The target was a type II toxin-antitoxin system mRNA interferase toxin of the RelE/StbE family.

Target sequence: MKLIWARPSAADRRAIRDYIAQENPAAALALDELFSEKALLLTKHPGIGRPGRIVGTRELVIQRNYILIYRVIGGVVRVLGLVHAARQWPPTP

Starting antibody Fv, numbered sequentially along each chain: VH: QVQLVQSGAEVKKPGSSVKVSCKASGYTFTKAWINWVRQAPGQGLEYLGIIEPEKGKTNYNEKFKGRVTITADKSTSTAYMELSSLRSEDTAVYYCARIRYLFRLPLLGFSVWGQGTMVTVSS VL: DVVMTQSPLSLPVTLGQPASISCRSSQSLVRGKYDSDLYWFQQRPGQSPRRLIYQVSNRSSGVPDRFSGSGSGTDFTLKISRVEAEDVGVYYCMQVTKGPPTFGQGTKLEIK

All structures and effects on binding described here were computed predictions rather than measurements.

## Variant 1

Heavy-chain Trp33 to Lys and Arg100 to Ala were combined with light-chain Gln55 to Asn. Trp33 had rested on target Pro90, and Gln55 had hydrogen-bonded to target His84. Arg100, in CDR-H3, had formed hydrogen bonds with target Tyr19 and Gln22 and a salt bridge with Glu23.

Predicted affinity was far lower, so the starting sequence remained the working design. The complex could not be modelled reliably. Losing the arginine's network was a plausible cause, although no mutation was tested alone.

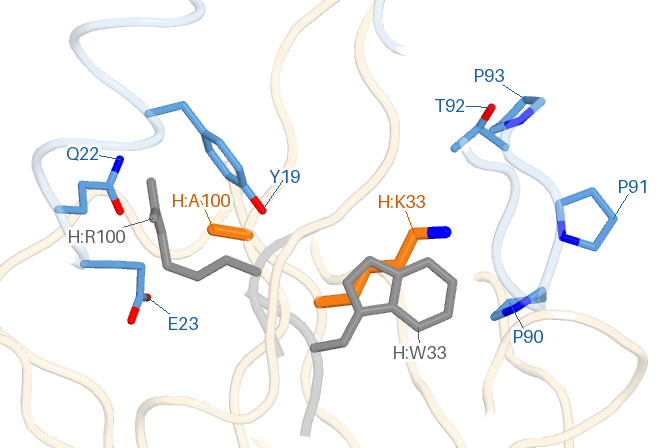
Heavy-chain Arg100 to Ala and Trp33 to Lys, with old side chains gray, new ones orange and target residues, including Tyr19, Glu23 and Pro90, blue. Here and below, any dashes link polar atoms that lie close in one sampled model; the description keeps to bonds found in a majority of the models.

## Variant 2

Light-chain Asp35 to Asn altered a CDR-L1 residue whose backbone had hydrogen-bonded to target Arg64 and Asn65. The mutation was predicted to be deleterious and was dropped. The binding pose became uncertain. Since asparagine offers the same backbone, the negative charge near target Arg64 may have mattered.

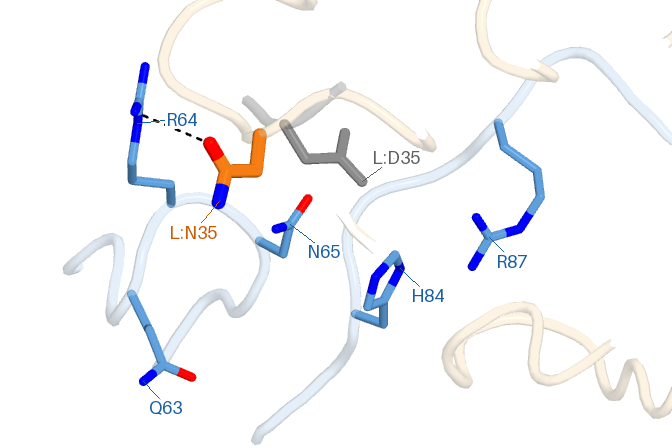
Light-chain Asp35 to Asn, with target Arg64, Asn65 and Arg87.

## Variant 3

Light-chain Gly99 to Val added a side chain in CDR-L3, where glycine had only grazed target Gln88 and Trp89. The effect was predicted to be neutral, and glycine was retained. Valine packed against both residues, and heavy-chain Phe110 also reached target Trp89, but the extra contact brought no evident benefit.

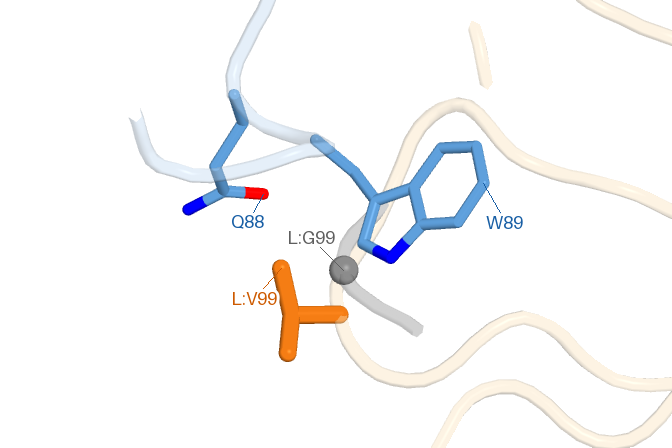
Light-chain Gly99 to Val, with target Gln88 and Trp89.

## Variant 4

Heavy-chain Leu107 to Tyr replaced a CDR-H3 residue that had lain against target Arg87 and Trp89. The modelled interface deteriorated sharply, and leucine stayed. No dependable pose emerged, suggesting that the space suited a compact aliphatic group better than a large ring bearing a hydroxyl.

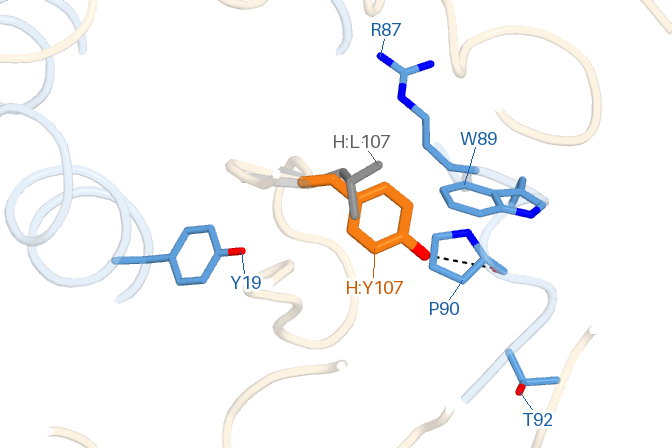
Heavy-chain Leu107 to Tyr, with target Tyr19, Arg87 and Trp89.

## Variant 5

Heavy-chain Leu105 to Gln changed a CDR-H3 residue that had packed against Ile16 and Tyr19 on a target helix. It was predicted to weaken binding and was not kept. The antibody's placement was unresolved, but a polar amide was probably a poor partner for this hydrophobic surface.

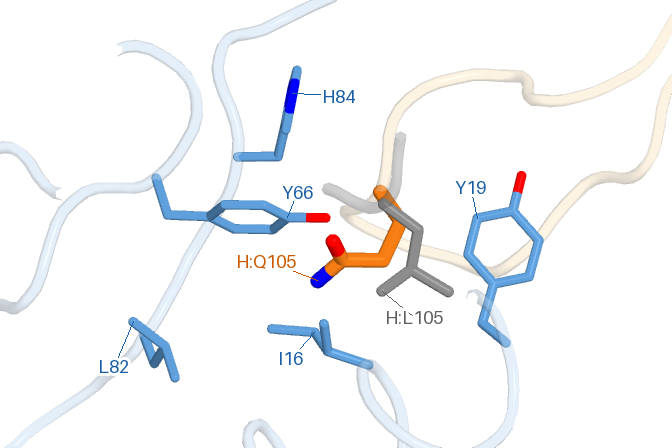
Heavy-chain Leu105 to Gln, with target Ile16 and Tyr19.

## Variant 6

Heavy-chain Trp33 to Asn, Ile50 to Thr and Lys57 to Arg were made together. These CDR-H1 and CDR-H2 residues had contacted Pro90, Trp89 and Pro93, respectively, in the target's C-terminal tail.

The modelled interaction got weaker, and the set was discarded. New contacts could not be assigned with confidence. Reduced nonpolar cover for the tail was a possible explanation, though the individual effects were not separable.

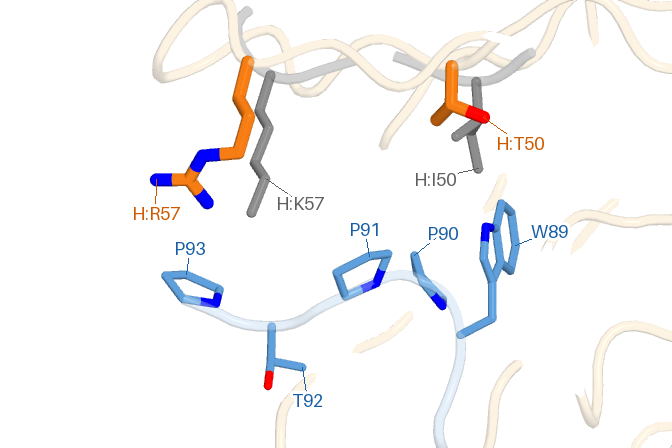
Heavy-chain Lys57 to Arg and Ile50 to Thr, with target Trp89 through Pro93.

## Variant 7

Heavy-chain Arg104 to Tyr affected a CDR-H3 residue that had packed against target Val83 and shared a backbone hydrogen bond with His84. Predicted affinity was lower, so arginine remained. The model gave no trustworthy pose. Arginine's charge or flexible reach may have helped seat this part of the loop.

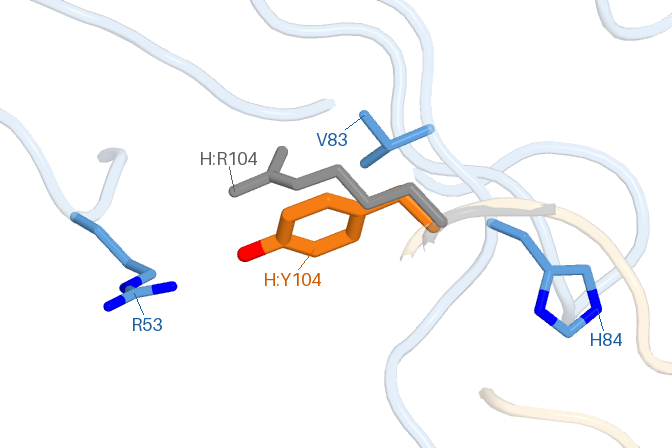
Heavy-chain Arg104 to Tyr, with target Arg53, Val83 and His84.

## Variant 8

Heavy-chain Ile50 to Val and Ser111 to Lys accompanied light-chain Val96 to Met. Ile50 and Val96 had both contacted target Trp89, while Ser111 had hydrogen-bonded to target Glu23.

The combination was predicted to be strongly deleterious and was rejected. Its binding geometry was uncertain. Reshaping the pocket around target Trp89 or crowding Glu23 with a long lysine could each have contributed.

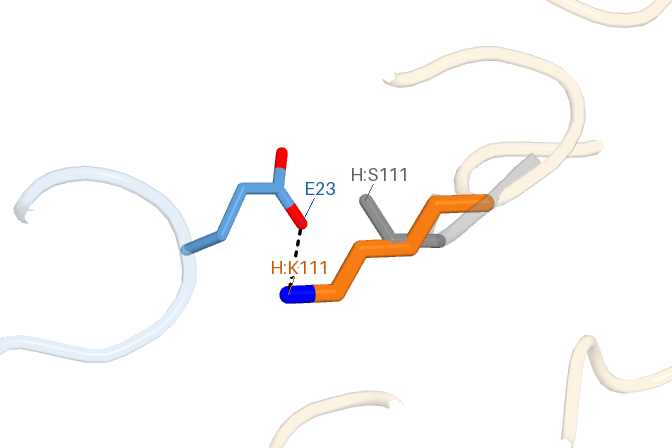
Heavy-chain Ser111 to Lys, with target Glu23.

## Variant 9

This variant carried heavy-chain Tyr101 to Phe and Arg104 to Asn, plus light-chain Asp35 to Glu. On the target, Tyr101 had touched Arg87 and Pro90, Arg104 had engaged Val83 and His84, and Asp35 had bonded to Arg64 and Asn65.

The modelled interface deteriorated, and none of the mutations was kept. No reliable structure identified the cause, although heavy-chain position 104 and light-chain position 35 had each been sensitive when changed alone.

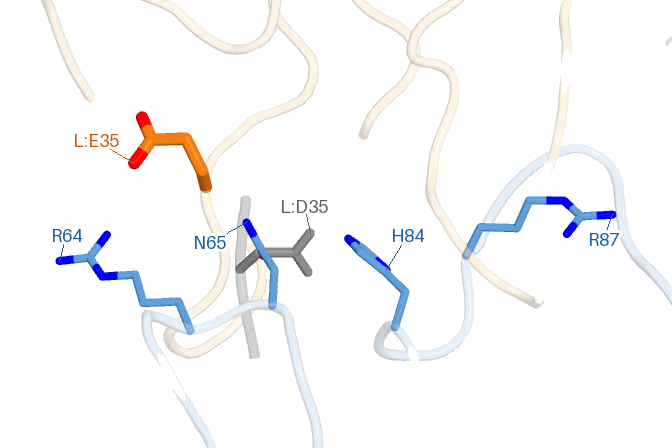
Light-chain Asp35 to Glu, with target Arg64, Asn65, His84 and Arg87.

## Variant 10

Heavy-chain Asn59 to Gly removed a CDR-H2 side chain that had rested on target Pro91. Predicted affinity was essentially unchanged, and the working design kept asparagine.

Glycine only brushed target Trp89 and Pro91. Heavy-chain Trp33 gained packing with target Pro91, while heavy-chain Leu107 lost its packing with target Trp89. These and other shifts may have cancelled out.

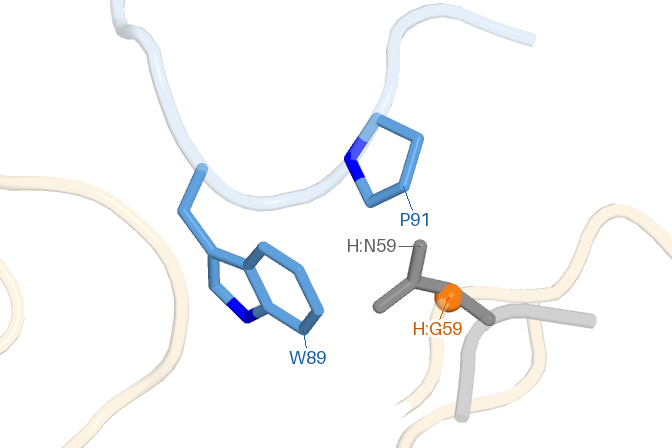
Heavy-chain Asn59 to Gly, with target Trp89 and Pro91.

## Variant 11

Heavy-chain Leu105 to Phe put an aromatic ring where leucine had contacted target Ile16 and Tyr19. The mutation was predicted to strengthen binding and entered the working design.

Phenylalanine preserved those contacts and also reached target Ala15. Elsewhere, heavy-chain Tyr47 gained a hydrogen bond to target Trp89, and light-chain Arg59 lost one to target Asn24. Together with the glutamine result, this suggested that the helix favored broad hydrophobic coverage.

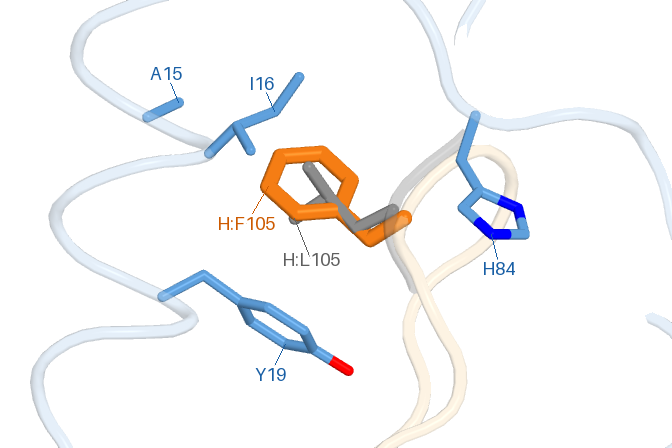
Heavy-chain Leu105 to Phe, with target Ala15, Ile16 and Tyr19.

## Variant 12

Heavy-chain Arg104 to Asp reversed the charge of the residue that had lain along target Val83 and His84. The modelled interaction got much weaker, and arginine was retained. No credible pose was obtained. Repulsion from nearby target arginines was possible, but uncharged tyrosine had also fared poorly, pointing to the loss of arginine itself.

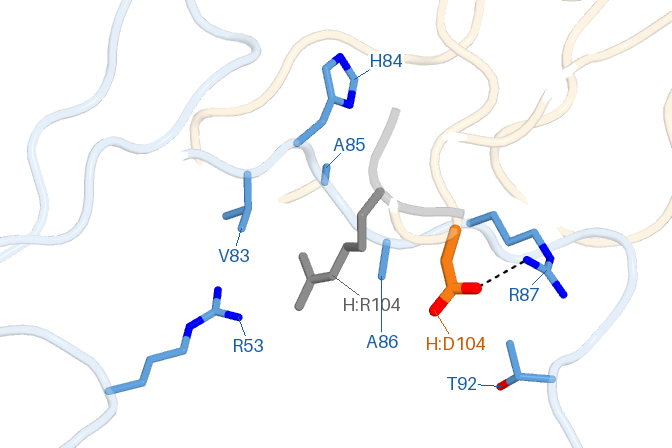
Heavy-chain Arg104 to Asp, with target Arg53, Val83, His84 and Arg87.

## Variant 13

Light-chain Asn58 to Asp changed a CDR-L2 residue that had made no consistent contact with the target. The modelled interface improved, and the mutation was carried forward.

Aspartate formed a salt bridge with target Arg64, the likely source of the gain, as it added a complementary charge without extra bulk. Heavy-chain Asn59 also acquired a hydrogen bond to target Trp89, while light-chain Arg31 lost one to target Asn65.

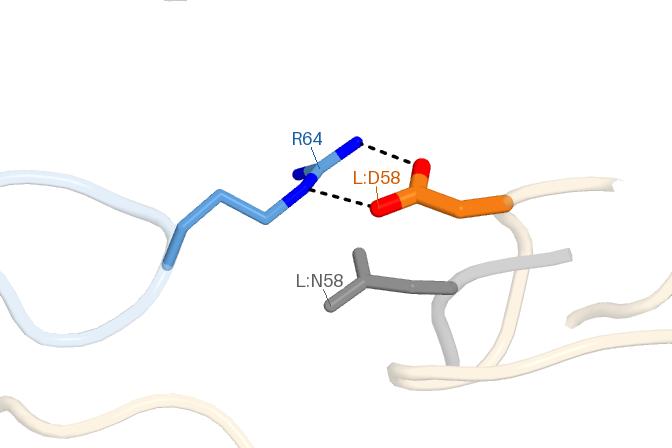
Light-chain Asn58 to Asp, with target Arg64.

## Variant 14

Heavy-chain Arg104 to Thr placed a short, branched residue where arginine had met target Val83 and His84. Predicted affinity fell steeply, leaving the working design unchanged. The complex was again poorly defined. Aromatic, acidic and small polar replacements had now all been unfavorable, consistent with a need for arginine's length, charge or both.

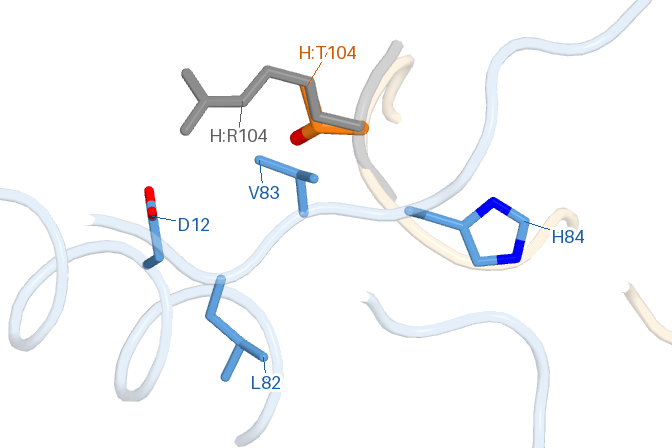
Heavy-chain Arg104 to Thr, with target Asp12, Leu82, Val83 and His84.

## Variant 15

Heavy-chain Trp33 to Leu was combined with light-chain Tyr54 to Trp and Ser61 to Gly. Trp33 had spanned target Pro90, Pro91 and Pro93. Both light-chain residues had made marginal contact with target Asn24, and Tyr54 also with target Ala27.

The set was predicted to weaken binding greatly and was dropped. Leucine reached only target Pro90, Trp54 had no stable target contact, and Gly61 remained peripheral. Losing the broad ring against the prolines was a plausible cause, but it was not isolated.

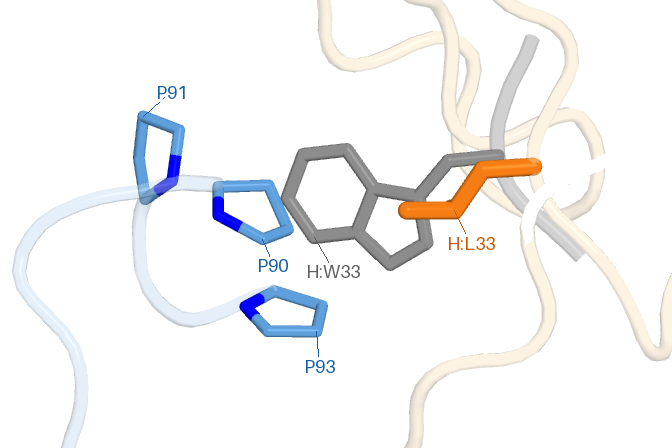
Heavy-chain Trp33 to Leu, with target Pro90, Pro91 and Pro93.

## Variant 16

Heavy-chain Lys57 to Phe replaced a residue that had packed against target Pro91 and hydrogen-bonded to the backbone of Thr92. The modelled interaction was about as strong as before, so lysine stayed.

Phenylalanine lay along target Pro91, Thr92 and Pro93, but heavy-chain Trp33 lost its packing with both of those prolines. The ring appeared to trade one set of tail contacts for another.

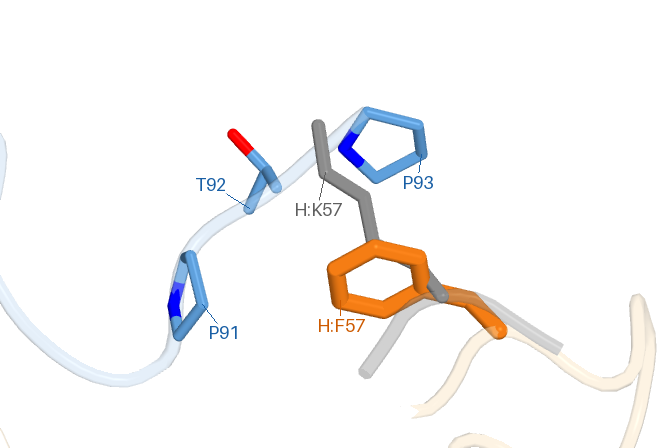
Heavy-chain Lys57 to Phe, with target Pro91, Thr92 and Pro93.

## Variant 17

Heavy-chain Leu102 to Val and Phe103 to Pro were made with light-chain Tyr34 to Gly. Leu102 had contacted target Tyr19, and Phe103 target Thr92. Tyr34 had hydrogen-bonded to target Arg50 and packed against Val61, Asn65, Ile67 and Ala85.

The combination was predicted to be beneficial, and all three mutations joined the working design. The new residues only skimmed target Tyr19, Thr92 and Asn65, respectively, so their contacts did not explain the gain. Altered loop conformations may have helped, but no single mutation could be credited.

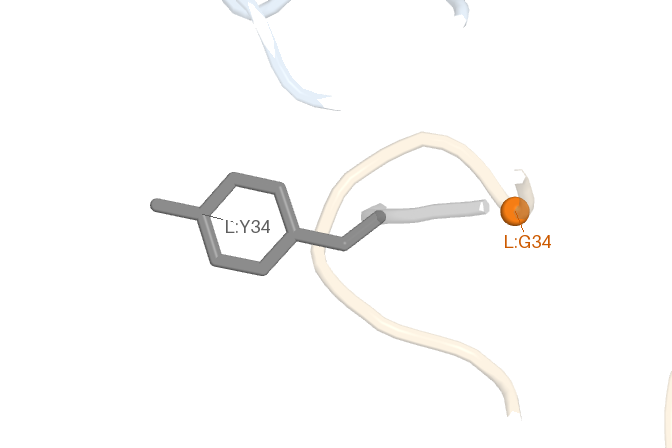
Light-chain Tyr34 to Gly, with the previous binder overlaid on the new pose and no target residue near enough to be drawn.

## Variant 18

Light-chain Tyr54 to Lys changed a framework residue that had lightly touched target Glu23 and Asn24. Predicted affinity was lower, and tyrosine was kept.

Lysine made only glancing contact with target Glu23, which lost its salt bridge to heavy-chain Arg100 and its packing with heavy-chain Leu108. The added charge probably disturbed an acidic site that already had partners.

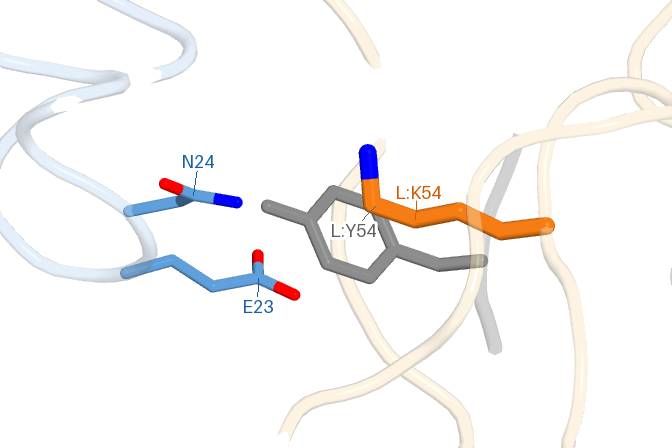
Light-chain Tyr54 to Lys, with target Glu23 and Asn24.

## Final design and target preferences

Variant 17 was the best design overall, with a confidently modelled interface and far higher predicted affinity than the start. It carried heavy-chain Leu102 to Val, Phe103 to Pro and Leu105 to Phe, with light-chain Tyr34 to Gly and Asn58 to Asp.

Final sequence: VH: QVQLVQSGAEVKKPGSSVKVSCKASGYTFTKAWINWVRQAPGQGLEYLGIIEPEKGKTNYNEKFKGRVTITADKSTSTAYMELSSLRSEDTAVYYCARIRYVPRFPLLGFSVWGQGTMVTVSS VL: DVVMTQSPLSLPVTLGQPASISCRSSQSLVRGKGDSDLYWFQQRPGQSPRRLIYQVSDRSSGVPDRFSGSGSGTDFTLKISRVEAEDVGVYYCMQVTKGPPTFGQGTKLEIK

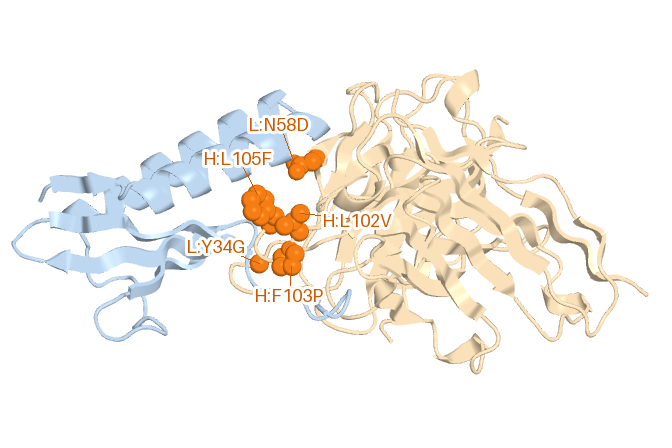
The final complex, with the target pale blue, the binder pale orange and side chains that differ from the start as orange spheres.

The predictions favored hydrophobic cover for the target helix from Ala15 to Ile20, supplied by heavy-chain Phe105, Pro106 and Leu108, with an aromatic ring preferred at position 105. The target's tail was held by nonpolar surfaces too: heavy-chain Trp33 and Tyr101 met target Pro90, while heavy-chain Tyr47, Ile50 and Leu107 and light-chain Val96 and Pro101 surrounded target Trp89.

The favored design also matched the target's charges. Light-chain Asp35 and Asp58 paired with target Arg64, light-chain Asp37 with target Arg87, and heavy-chain Arg100 and light-chain Arg51 with target Glu23. Heavy-chain Arg104, beside target Val83 and His84, was preferred to every replacement tried.

The predictions argued against a polar residue such as glutamine at heavy-chain 105, a bulky tyrosine at heavy-chain 107, loss of charge at light-chain 35 and lysine at light-chain 54. Replacing heavy-chain Trp33 was consistently unfavorable as well, although it was only tested alongside other mutations. Additional contact alone did not reliably raise predicted affinity.